# Interface mutations in a minibinder for a halobacterial winged helix-turn-helix protein

## The starting interface

The starting design is an 89-residue helical minibinder directed at a winged helix-turn-helix DNA-binding protein from Halobacteria, possibly a single domain of it. Every structure and binding outcome described here is computed, not measured.

Target: MSEDTPSGEVYALLDDEYARRILTSTNTTTKSAKELSEECDASLPTVYRRVERLIDCGLLEERTKLEDNGHHHSVYKARLKRLTVELENDELKLTIEEQTDESMADRFTAIWDEL

Starting design: SVVRETRRLFRGFNRAMRAALRAANRTIKDLKARGEGPRVIRILEKFRQFIDDNFGDDPESNFASLSLRVQRRMLRDMRMALRKVERLQ

The predicted pose of the binder on its target:
């Protein structure tokens, strides 16, 4: 997450209901734009506009998924773990923390806990 | 080198993952045919979904993007998963 990302755009995205739904929907699993459109009850153009802005801010990442028939399509995954906004030294400072590889590995281990 | 170590780790991971997926698929099929083990089926389906979500579109690239520490952890954990699935057969 870049320090030069405009904080105003991040605030605008977090105020946007569709952007928030996209982030929460992709927190643990990847979703295609079509899946997000269905889950968010939003048109595909609406989803794509939010996805583009979220990726530009580093809050979401795009991955390519191979289908069983050999075709590829884009899926999206939230990169956001935590936002911290602090008022210090007469400035409002935004800090963005990303999800880690260890959290993915923890989820894998947890699958087997019930055996 | 780091690239050579990642390729070595991936080869082991991919081998274990494919074997675990094959064993999981056979076990799910057998259990469904008998109408048994819905809890085990659910666990194995979560395993398949996890693989599809995190590695399915480009397993080597997705694996290589992990830190070396997590790569080693995933290889170890996948080998353990394979052993667990094999015990279900």
């Amino acid at each position: 997450m870049s320090e030069d990302t405009p904080s105003g755009e991040v605030y605008a995205l977090l105020d946007d209901e569709y952007a928030r739904r996209i982030l929460t929907s992709t927190n643990t699993t990847t979703k295609s734009a079509k899946e997000l459109s269905e889950e968010c009850d939003a048109s595909l153009p609406t989803v794509y506009r939010r996805v583009e802005r979220l990726i530009d801010c580093g809050l979401l990442e795009e991955r390519t998924k191979l289908e069983d028939n050999g075709h590829h399509h884009s899926v999206y995954k939230a990169r956001l773990k935590r936002l911290t906004v602090e008022l210090e030294n007469d400035e409002l400072k935004l800090t963005i923390e990303e999800q880690t590889d260890e959290s993915m590995a923890d989820r894998f281990t947890a699958i087997w806990d019930e055996l | 080198s780091v690239v050579r170590e990642t390729r070595r780790l991936f080869r082991g991971f991919n081998r274990a993952m494919r074997a675990a997926l094959r064993a999981a698929n056979r076990t799910i099929k057998d259990l469904k045919a008998r109408g048994e083990g819905p809890r085990v089926i659910r666990i194995l389906e979560k395993f398949r979904q996890f693989i599809d979500d995190n590695f399915g579109d480009d397993p080597e690239s997705n694996f290589a993007s992990l830190s070396l520490r997590v790569q080693r952890r995933m290889l170890r954990d996948m080998r353990m998963a394979l052993r667990k699935v094999e015990r279900l057969q």

Binder helices 2 and 4 flank the target's C-terminal helix. The binder's Phe47, Phe50, Met74, Met78 and Ala81 surround target Phe108, while Ile43, Leu44, Lys84 and Val85 help cover target Trp112. Binder Arg69 and Arg73 form salt bridges with target Glu102 and Asp106, respectively. Mutated positions always belong to the binder, and each round starts from the best design so far.

## Helix 3 and the end of helix 4

Round 1 puts aspartate in place of Ser65, and predicted binding is essentially unchanged. The helix 3 serine only grazes target Asp101, whereas the aspartate forms a salt bridge with target Arg63. Binder Leu88 meanwhile loses contact with target Leu115. The mutation is not kept.

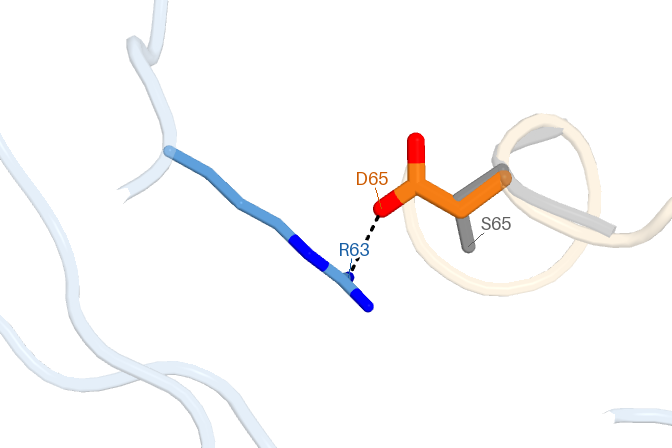
Aspartate in place of Ser65 near target Arg63, with the old side chain gray, the new one orange and target residues blue. The close-ups each come from a single predicted structure, whose polar contacts are dashed; a bond that most other predictions lack is treated as absent in the text.

With isoleucine in place of Val85, round 2 ranks level with the starting design, which is retained. Both branched, nonpolar side chains rest against target Trp112, and the extra carbon reaches no new partner.

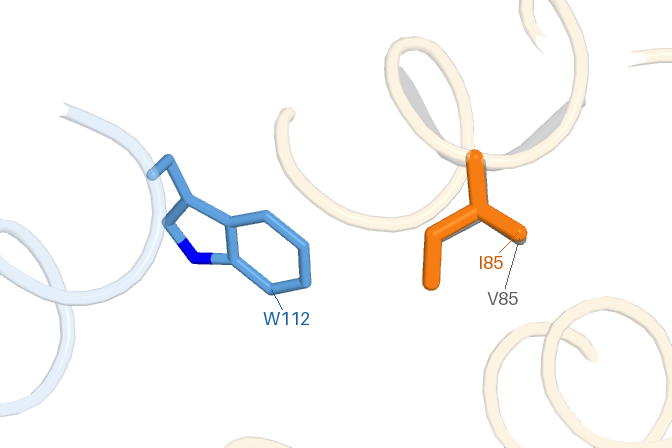
Isoleucine in place of Val85, beside target Trp112.

## The faces of helices 2 and 4

Round 3 combines asparagine in place of Asp52, valine in place of Ser67, asparagine in place of Arg73 and glycine in place of Asp77. Predicted affinity decreases sharply, and the binder cannot be placed reliably. Arg73 and Asp77 both originally hydrogen-bond to target Thr109. Shortening them plausibly removes these bonds and the salt bridge to target Asp106, although no mutation is isolated.

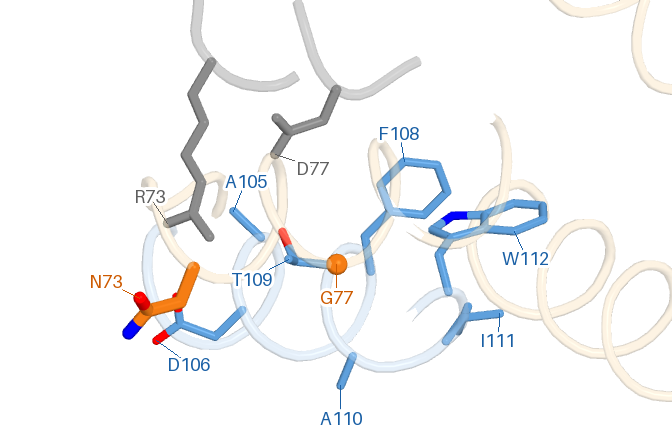
Asparagine in place of Arg73 and glycine in place of Asp77, overlaid on the earlier pose near target Asp106, Phe108 and Thr109.

Round 4 brings methionine in place of Phe50, phenylalanine in place of Leu66, arginine in place of Val70 and tyrosine in place of Arg73. The variant ranks far lower, with no dependable binding geometry. It gives up both the ring lying against target Met104, Arg107, Phe108 and Ile111 and the positive charge facing target Asp106; either loss could contribute.

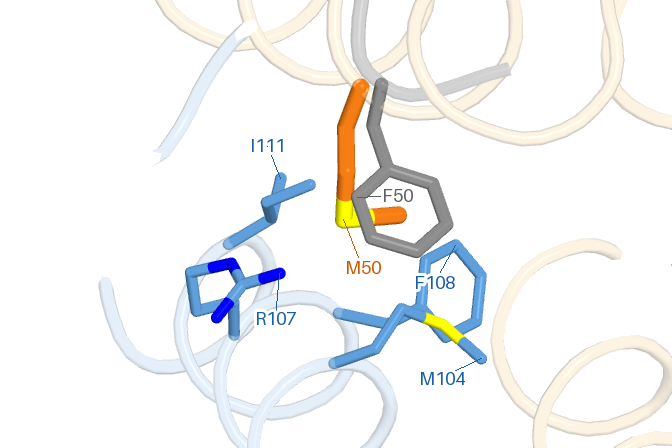
Methionine in place of Phe50, overlaid on the earlier pose near target Met104, Arg107, Phe108 and Ile111.

In round 5, tryptophan in place of both Leu44 and Arg73, asparagine in place of Ala81 and tyrosine in place of Lys84 together reduce predicted binding. The arrangement of the complex is uncertain. Larger side chains may crowd target Trp112, which Leu44, Ala81 and Lys84 normally touch, and the arginine's charge is again absent.

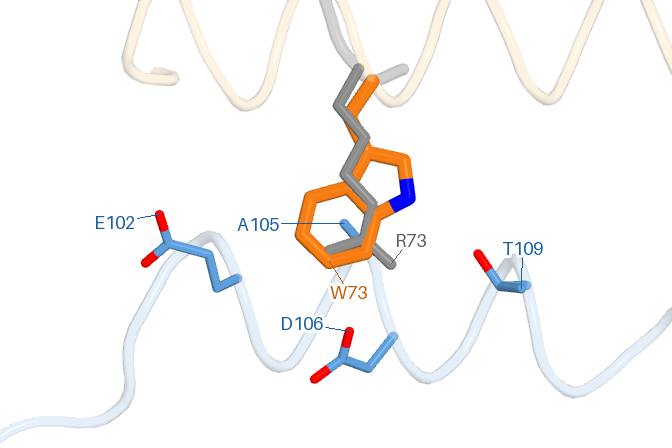
Tryptophan in place of Arg73, overlaid on the earlier pose near target Ala105, Asp106 and Thr109.

Methionine in place of Lys84 leaves predicted affinity about the same in round 6 and is not adopted. Both residues lie against target Trp112, suggesting that this contact uses the lysine's hydrocarbon stem more than its charge.

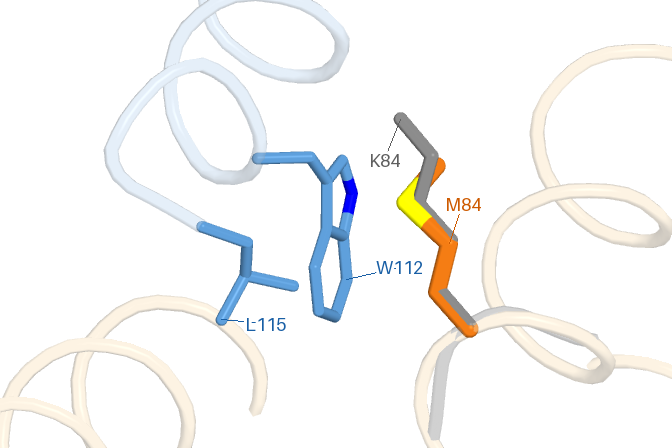
Methionine in place of Lys84, with target Trp112 and Leu115.

## The loop before helix 4

Round 7 places isoleucine in place of Leu66, with no appreciable change in rank. The two isomers touch the same target residues, Asp101 and Met104, so branching appears to matter little here. Leucine stays.

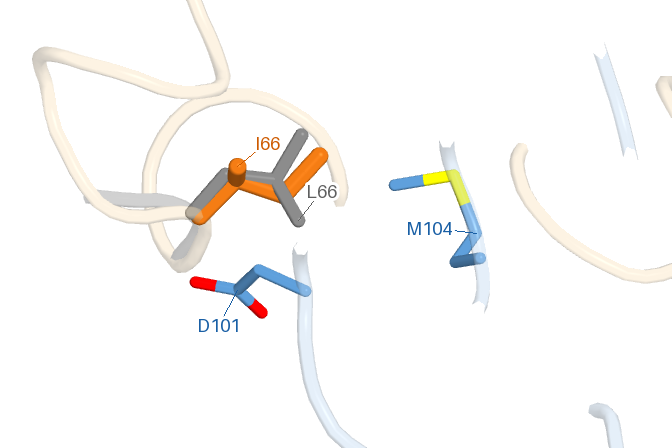
Isoleucine in place of Leu66, beside target Asp101 and Met104.

Phenylalanine in place of Ser67, in round 8, greatly reduces predicted binding and leaves the binder's position unresolved. The serine hydrogen-bonds to target Asp101 through its backbone, which phenylalanine could also do in principle. The bulky ring may instead disturb the loop or its approach to the target.

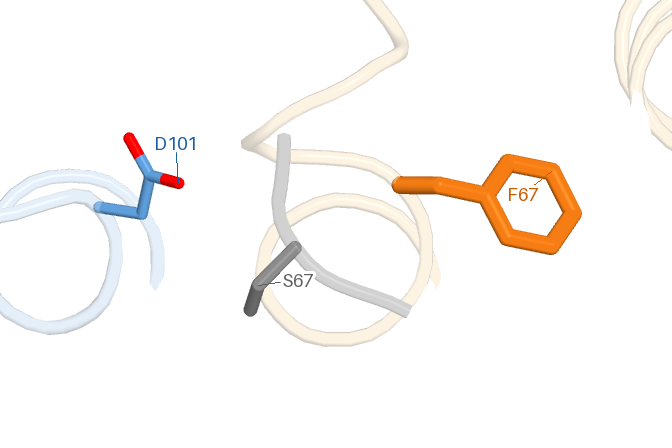
Phenylalanine in place of Ser67, overlaid on the earlier pose near target Asp101.

## Around target Phe108 and Trp112

Round 9 introduces tyrosine in place of Arg39, alanine in place of Phe50, leucine in place of Met74 and alanine in place of Val85. It ranks lower and yields no trustworthy complex. The alanines presumably leave target Phe108 and Trp112 less covered, and Arg39's hydrogen bond to the backbone of target Glu114 may also be lost.

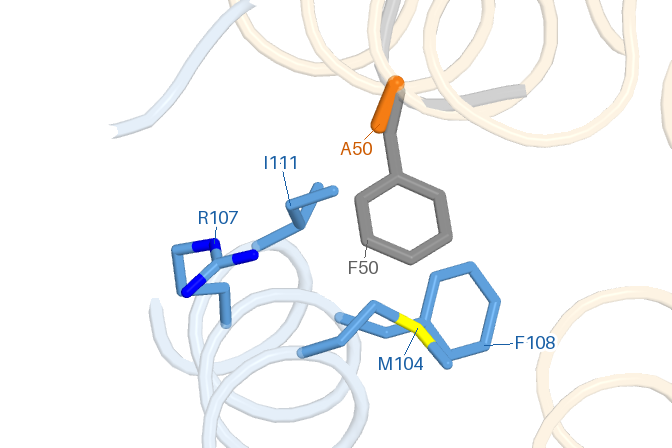
Alanine in place of Phe50, overlaid on the earlier pose near target Met104, Phe108 and Ile111.

For round 10, with arginine in place of Met17, glutamate in place of Pro38, alanine in place of Ile43 and tyrosine in place of Arg73, predicted affinity decreases. No reliable placement emerges. Met17 and Pro38 have no stable target partners, so likelier causes are the missing arginine or the trimming of Ile43, which touches target Trp112, Glu114 and Leu115. Effects on folding remain possible.

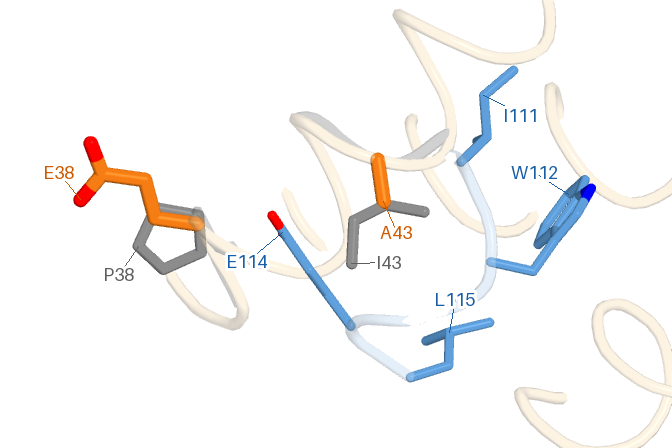
Alanine in place of Ile43 and glutamate in place of Pro38, overlaid on the earlier pose near target Trp112, Glu114 and Leu115.

Round 11 has arginine in place of Gly56, isoleucine in place of Leu66, lysine in place of Met78 and aspartate in place of Ala81. Predicted binding is much reduced, and the docking is indeterminate. Ile66 is tolerated alone, which points to the other mutations. Positions 78 and 81 face target Phe108, where burying charges would probably be costly.

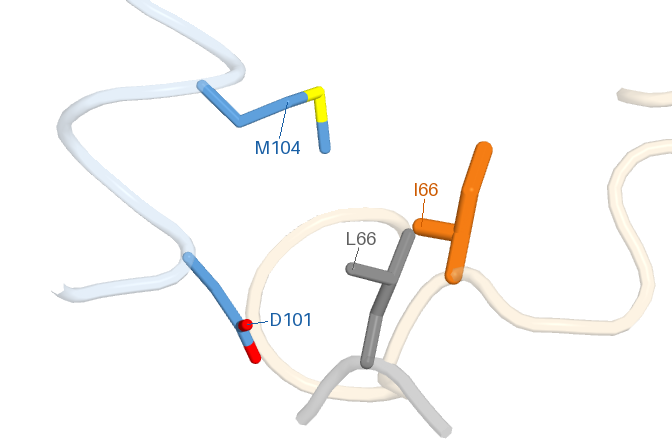
Isoleucine in place of Leu66, overlaid on the earlier pose near target Asp101 and Met104.

Glutamate in place of Asp77 leaves the rank unchanged in round 12. The longer acid preserves the contact with target Phe108 and the hydrogen bond to target Thr109, and binder Arg69 fits closer against target Glu102. The mutation is not carried forward.

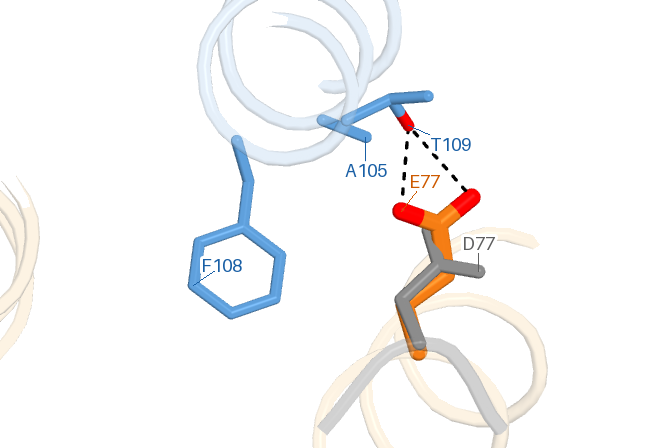
Glutamate in place of Asp77, with target Ala105, Phe108 and Thr109.

Round 13, serine in place of Asp77, also ranks alongside the starting design and is set aside. Serine still touches target Phe108, but neither it nor binder Arg73 now hydrogen-bonds to target Thr109. Those bonds appear dispensable, though Arg73's added contact with target Asp106 may compensate.

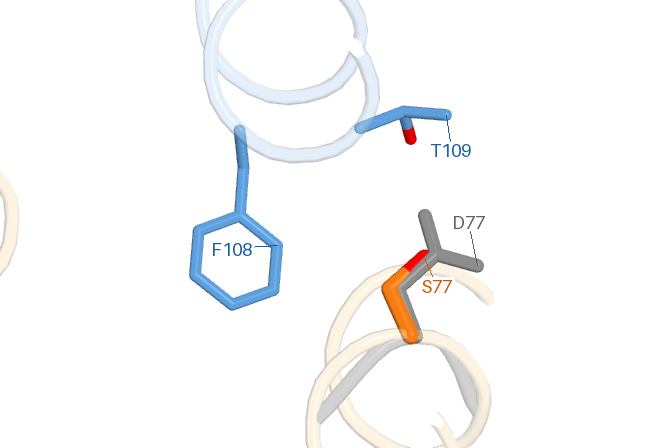
Serine in place of Asp77, beside target Phe108 and Thr109.

With valine in place of Ile43 in round 14, predicted affinity holds steady. Valine keeps the isoleucine's partners and also meets target Ile111, while binder Phe50 loses target Arg107. A smaller branched residue seems sufficient, but the starting design remains the best design so far.

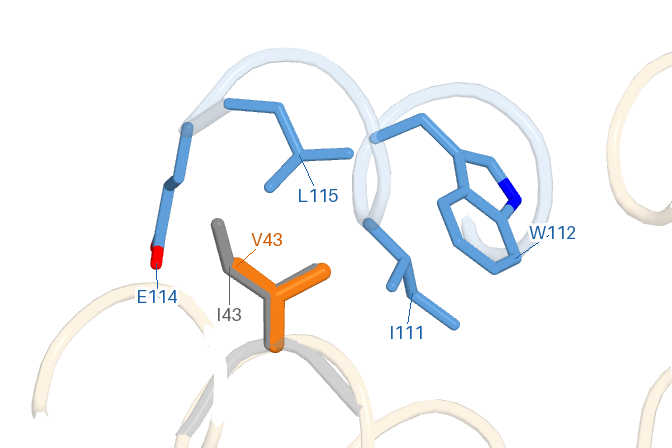
Valine in place of Ile43, with target Ile111, Trp112, Glu114 and Leu115.

## Around target Met104 and the neighboring strand

Round 15 sets glutamate in place of Leu66, and predicted binding is greatly improved. Like leucine, glutamate touches target Met104, but it no longer meets target Asp101, nor do binder Ser67 and Val70. Helix 1 now engages a target strand: binder Val2 lies against target Glu62 and Arg63, and binder Val3 forms a backbone hydrogen bond with target Thr64. Repulsion from Asp101 may encourage this shift, so the benefit seems indirect. This becomes the best design so far.

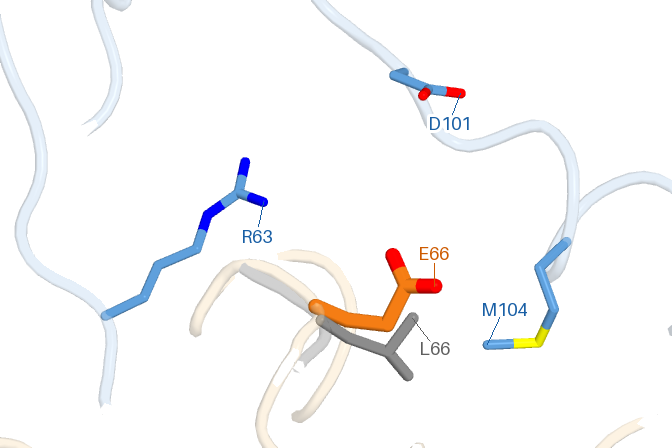
Glutamate in place of Leu66, with target Arg63, Asp101 and Met104.

Round 16 combines tryptophan in place of Phe50, lysine in place of Asn54, aspartate in place of Glu66 and isoleucine in place of Met74, and ranks lower. Tryptophan keeps the phenylalanine's partners and adds a hydrogen bond to the backbone of target Met104, which Lys54 also touches. However, Asp66 loses Met104, Ile74 only brushes target Ala105, and binder Val3 loses its bond to target Thr64. These losses apparently outweigh the gains.

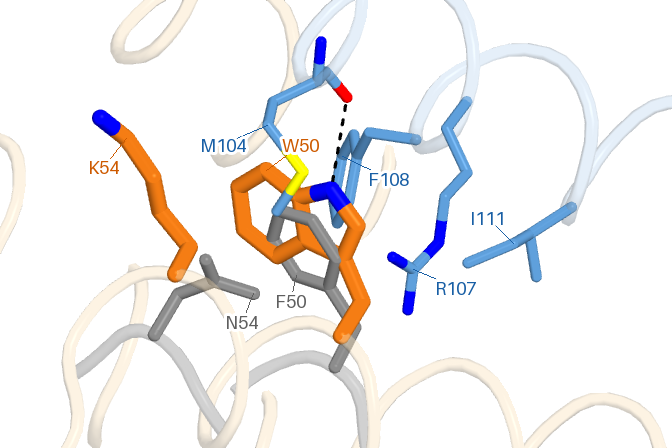
Tryptophan in place of Phe50 and lysine in place of Asn54, with target Met104, Arg107, Phe108 and Ile111.

In round 17, asparagine in place of Arg42, aspartate in place of Ser65, methionine in place of Lys84 and isoleucine in place of Val85 together increase predicted affinity. Asp65 retains the serine's backbone hydrogen bond to target Arg63 and adds a salt bridge with target Lys65. Met84 and Ile85 stay against target Trp112, while position 42 has no lasting target contact either way. The last three mutations are individually neutral in the starting design, so they may help in combination or in the shifted interface, and Asn42 may contribute too. All four are carried forward.

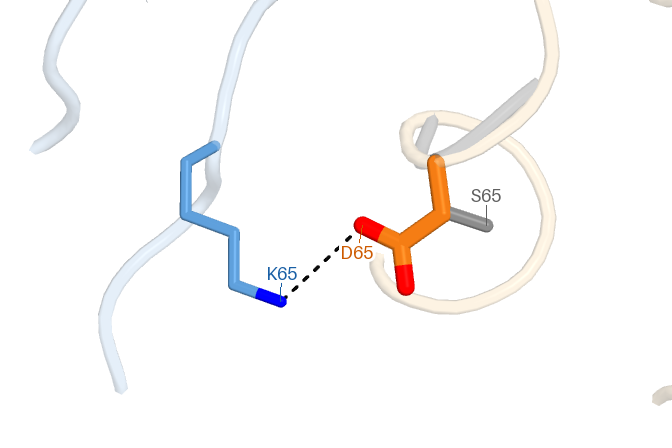
Aspartate in place of Ser65, beside target Lys65.

## The first turns of helix 4

Glycine in place of Met74 makes round 18 rank far below the best design so far. Methionine fills the space against target Met104, Ala105 and Phe108, whereas glycine holds none of them. Binder Arg69 also loses its salt bridge to target Glu102. A cavity and a more flexible helix are plausible causes, which new contacts near the target's C-terminus do not offset.

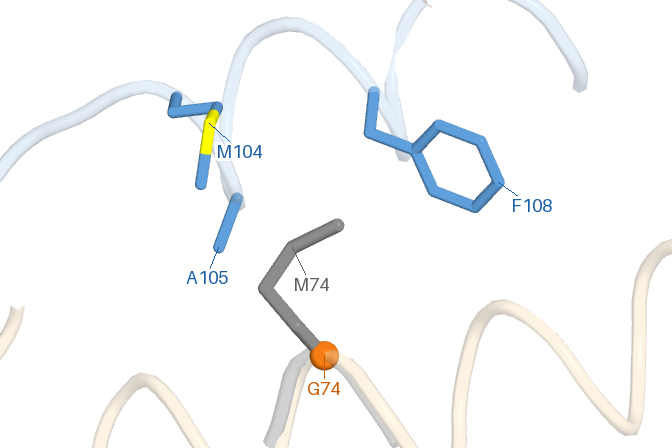
Glycine in place of Met74, with target Met104, Ala105 and Phe108.

Round 19 uses serine in place of Asp65, lysine in place of Arg69, methionine in place of Arg73 and valine in place of Ile85. Predicted affinity decreases steeply. Lys69 preserves the salt bridges to target Glu98 and Glu102, and Val85 still touches target Trp112. Met73 stays near target Ala105 but forfeits the arginine's hydrogen bonds and its salt bridges to target Glu102 and Asp106. Ser65 lacks the bridge to target Lys65, and binder Val3's bond to target Thr64 disappears. Lost polar pairing is the likely shared cause.

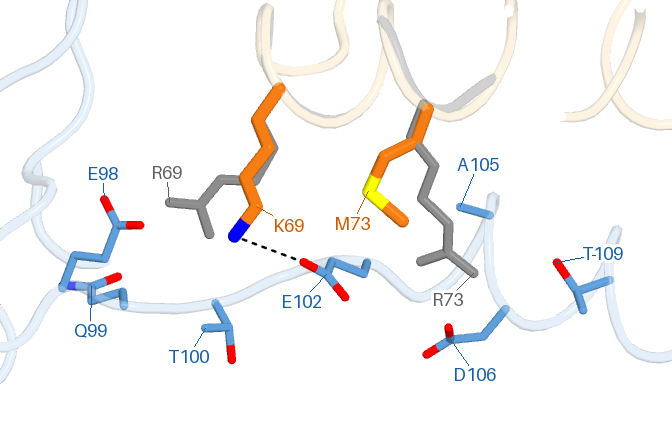
Methionine in place of Arg73 and lysine in place of Arg69, with target Glu98, Glu102, Asp106 and Thr109.

## The complete interface

The best design overall comes from round 17 and carries Asn42, Asp65, Glu66, Met84 and Ile85. It ranks far higher than the start, and its interface is predicted with confidence.

Final design: SVVRETRRLFRGFNRAMRAALRAANRTIKDLKARGEGPRVINILEKFRQFIDDNFGDDPESNFADESLRVQRRMLRDMRMALRMIERLQ

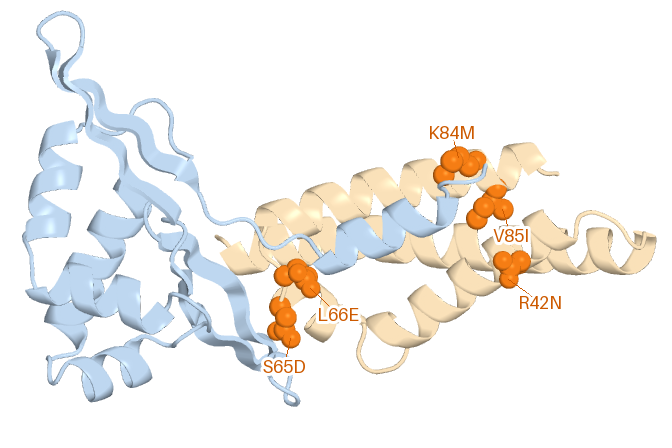
The final complex, with the target pale blue, the binder pale orange and side chains differing from the start as orange spheres.

The predictions favor nonpolar cover for target Met104, Phe108 and Trp112. Binder Phe47 and Phe50 supply aromatic rings and Met74 a long, flexible side chain, supported by Leu44, Met78 and a small Ala81. Positions 43 and 85 accept valine or isoleucine, position 84 lysine or methionine, and position 77 either acid or serine.

Beside this core, the predictions favor positive charges at binder positions 69 and 73, facing target Glu98, Glu102 and Asp106. Every variant lacking Arg73 ranks lower, although each carries other mutations. Glutamate at binder position 66 gives the clearest single gain, accompanied by helix 1 contacts with the target strand, and Asp65 complements target Lys65.

The clearest things to avoid are glycine at binder position 74 and phenylalanine at 67. Combined mutations also argue, less directly, against shrinking Phe50, replacing Arg73 or placing charges at binder positions 78 and 81.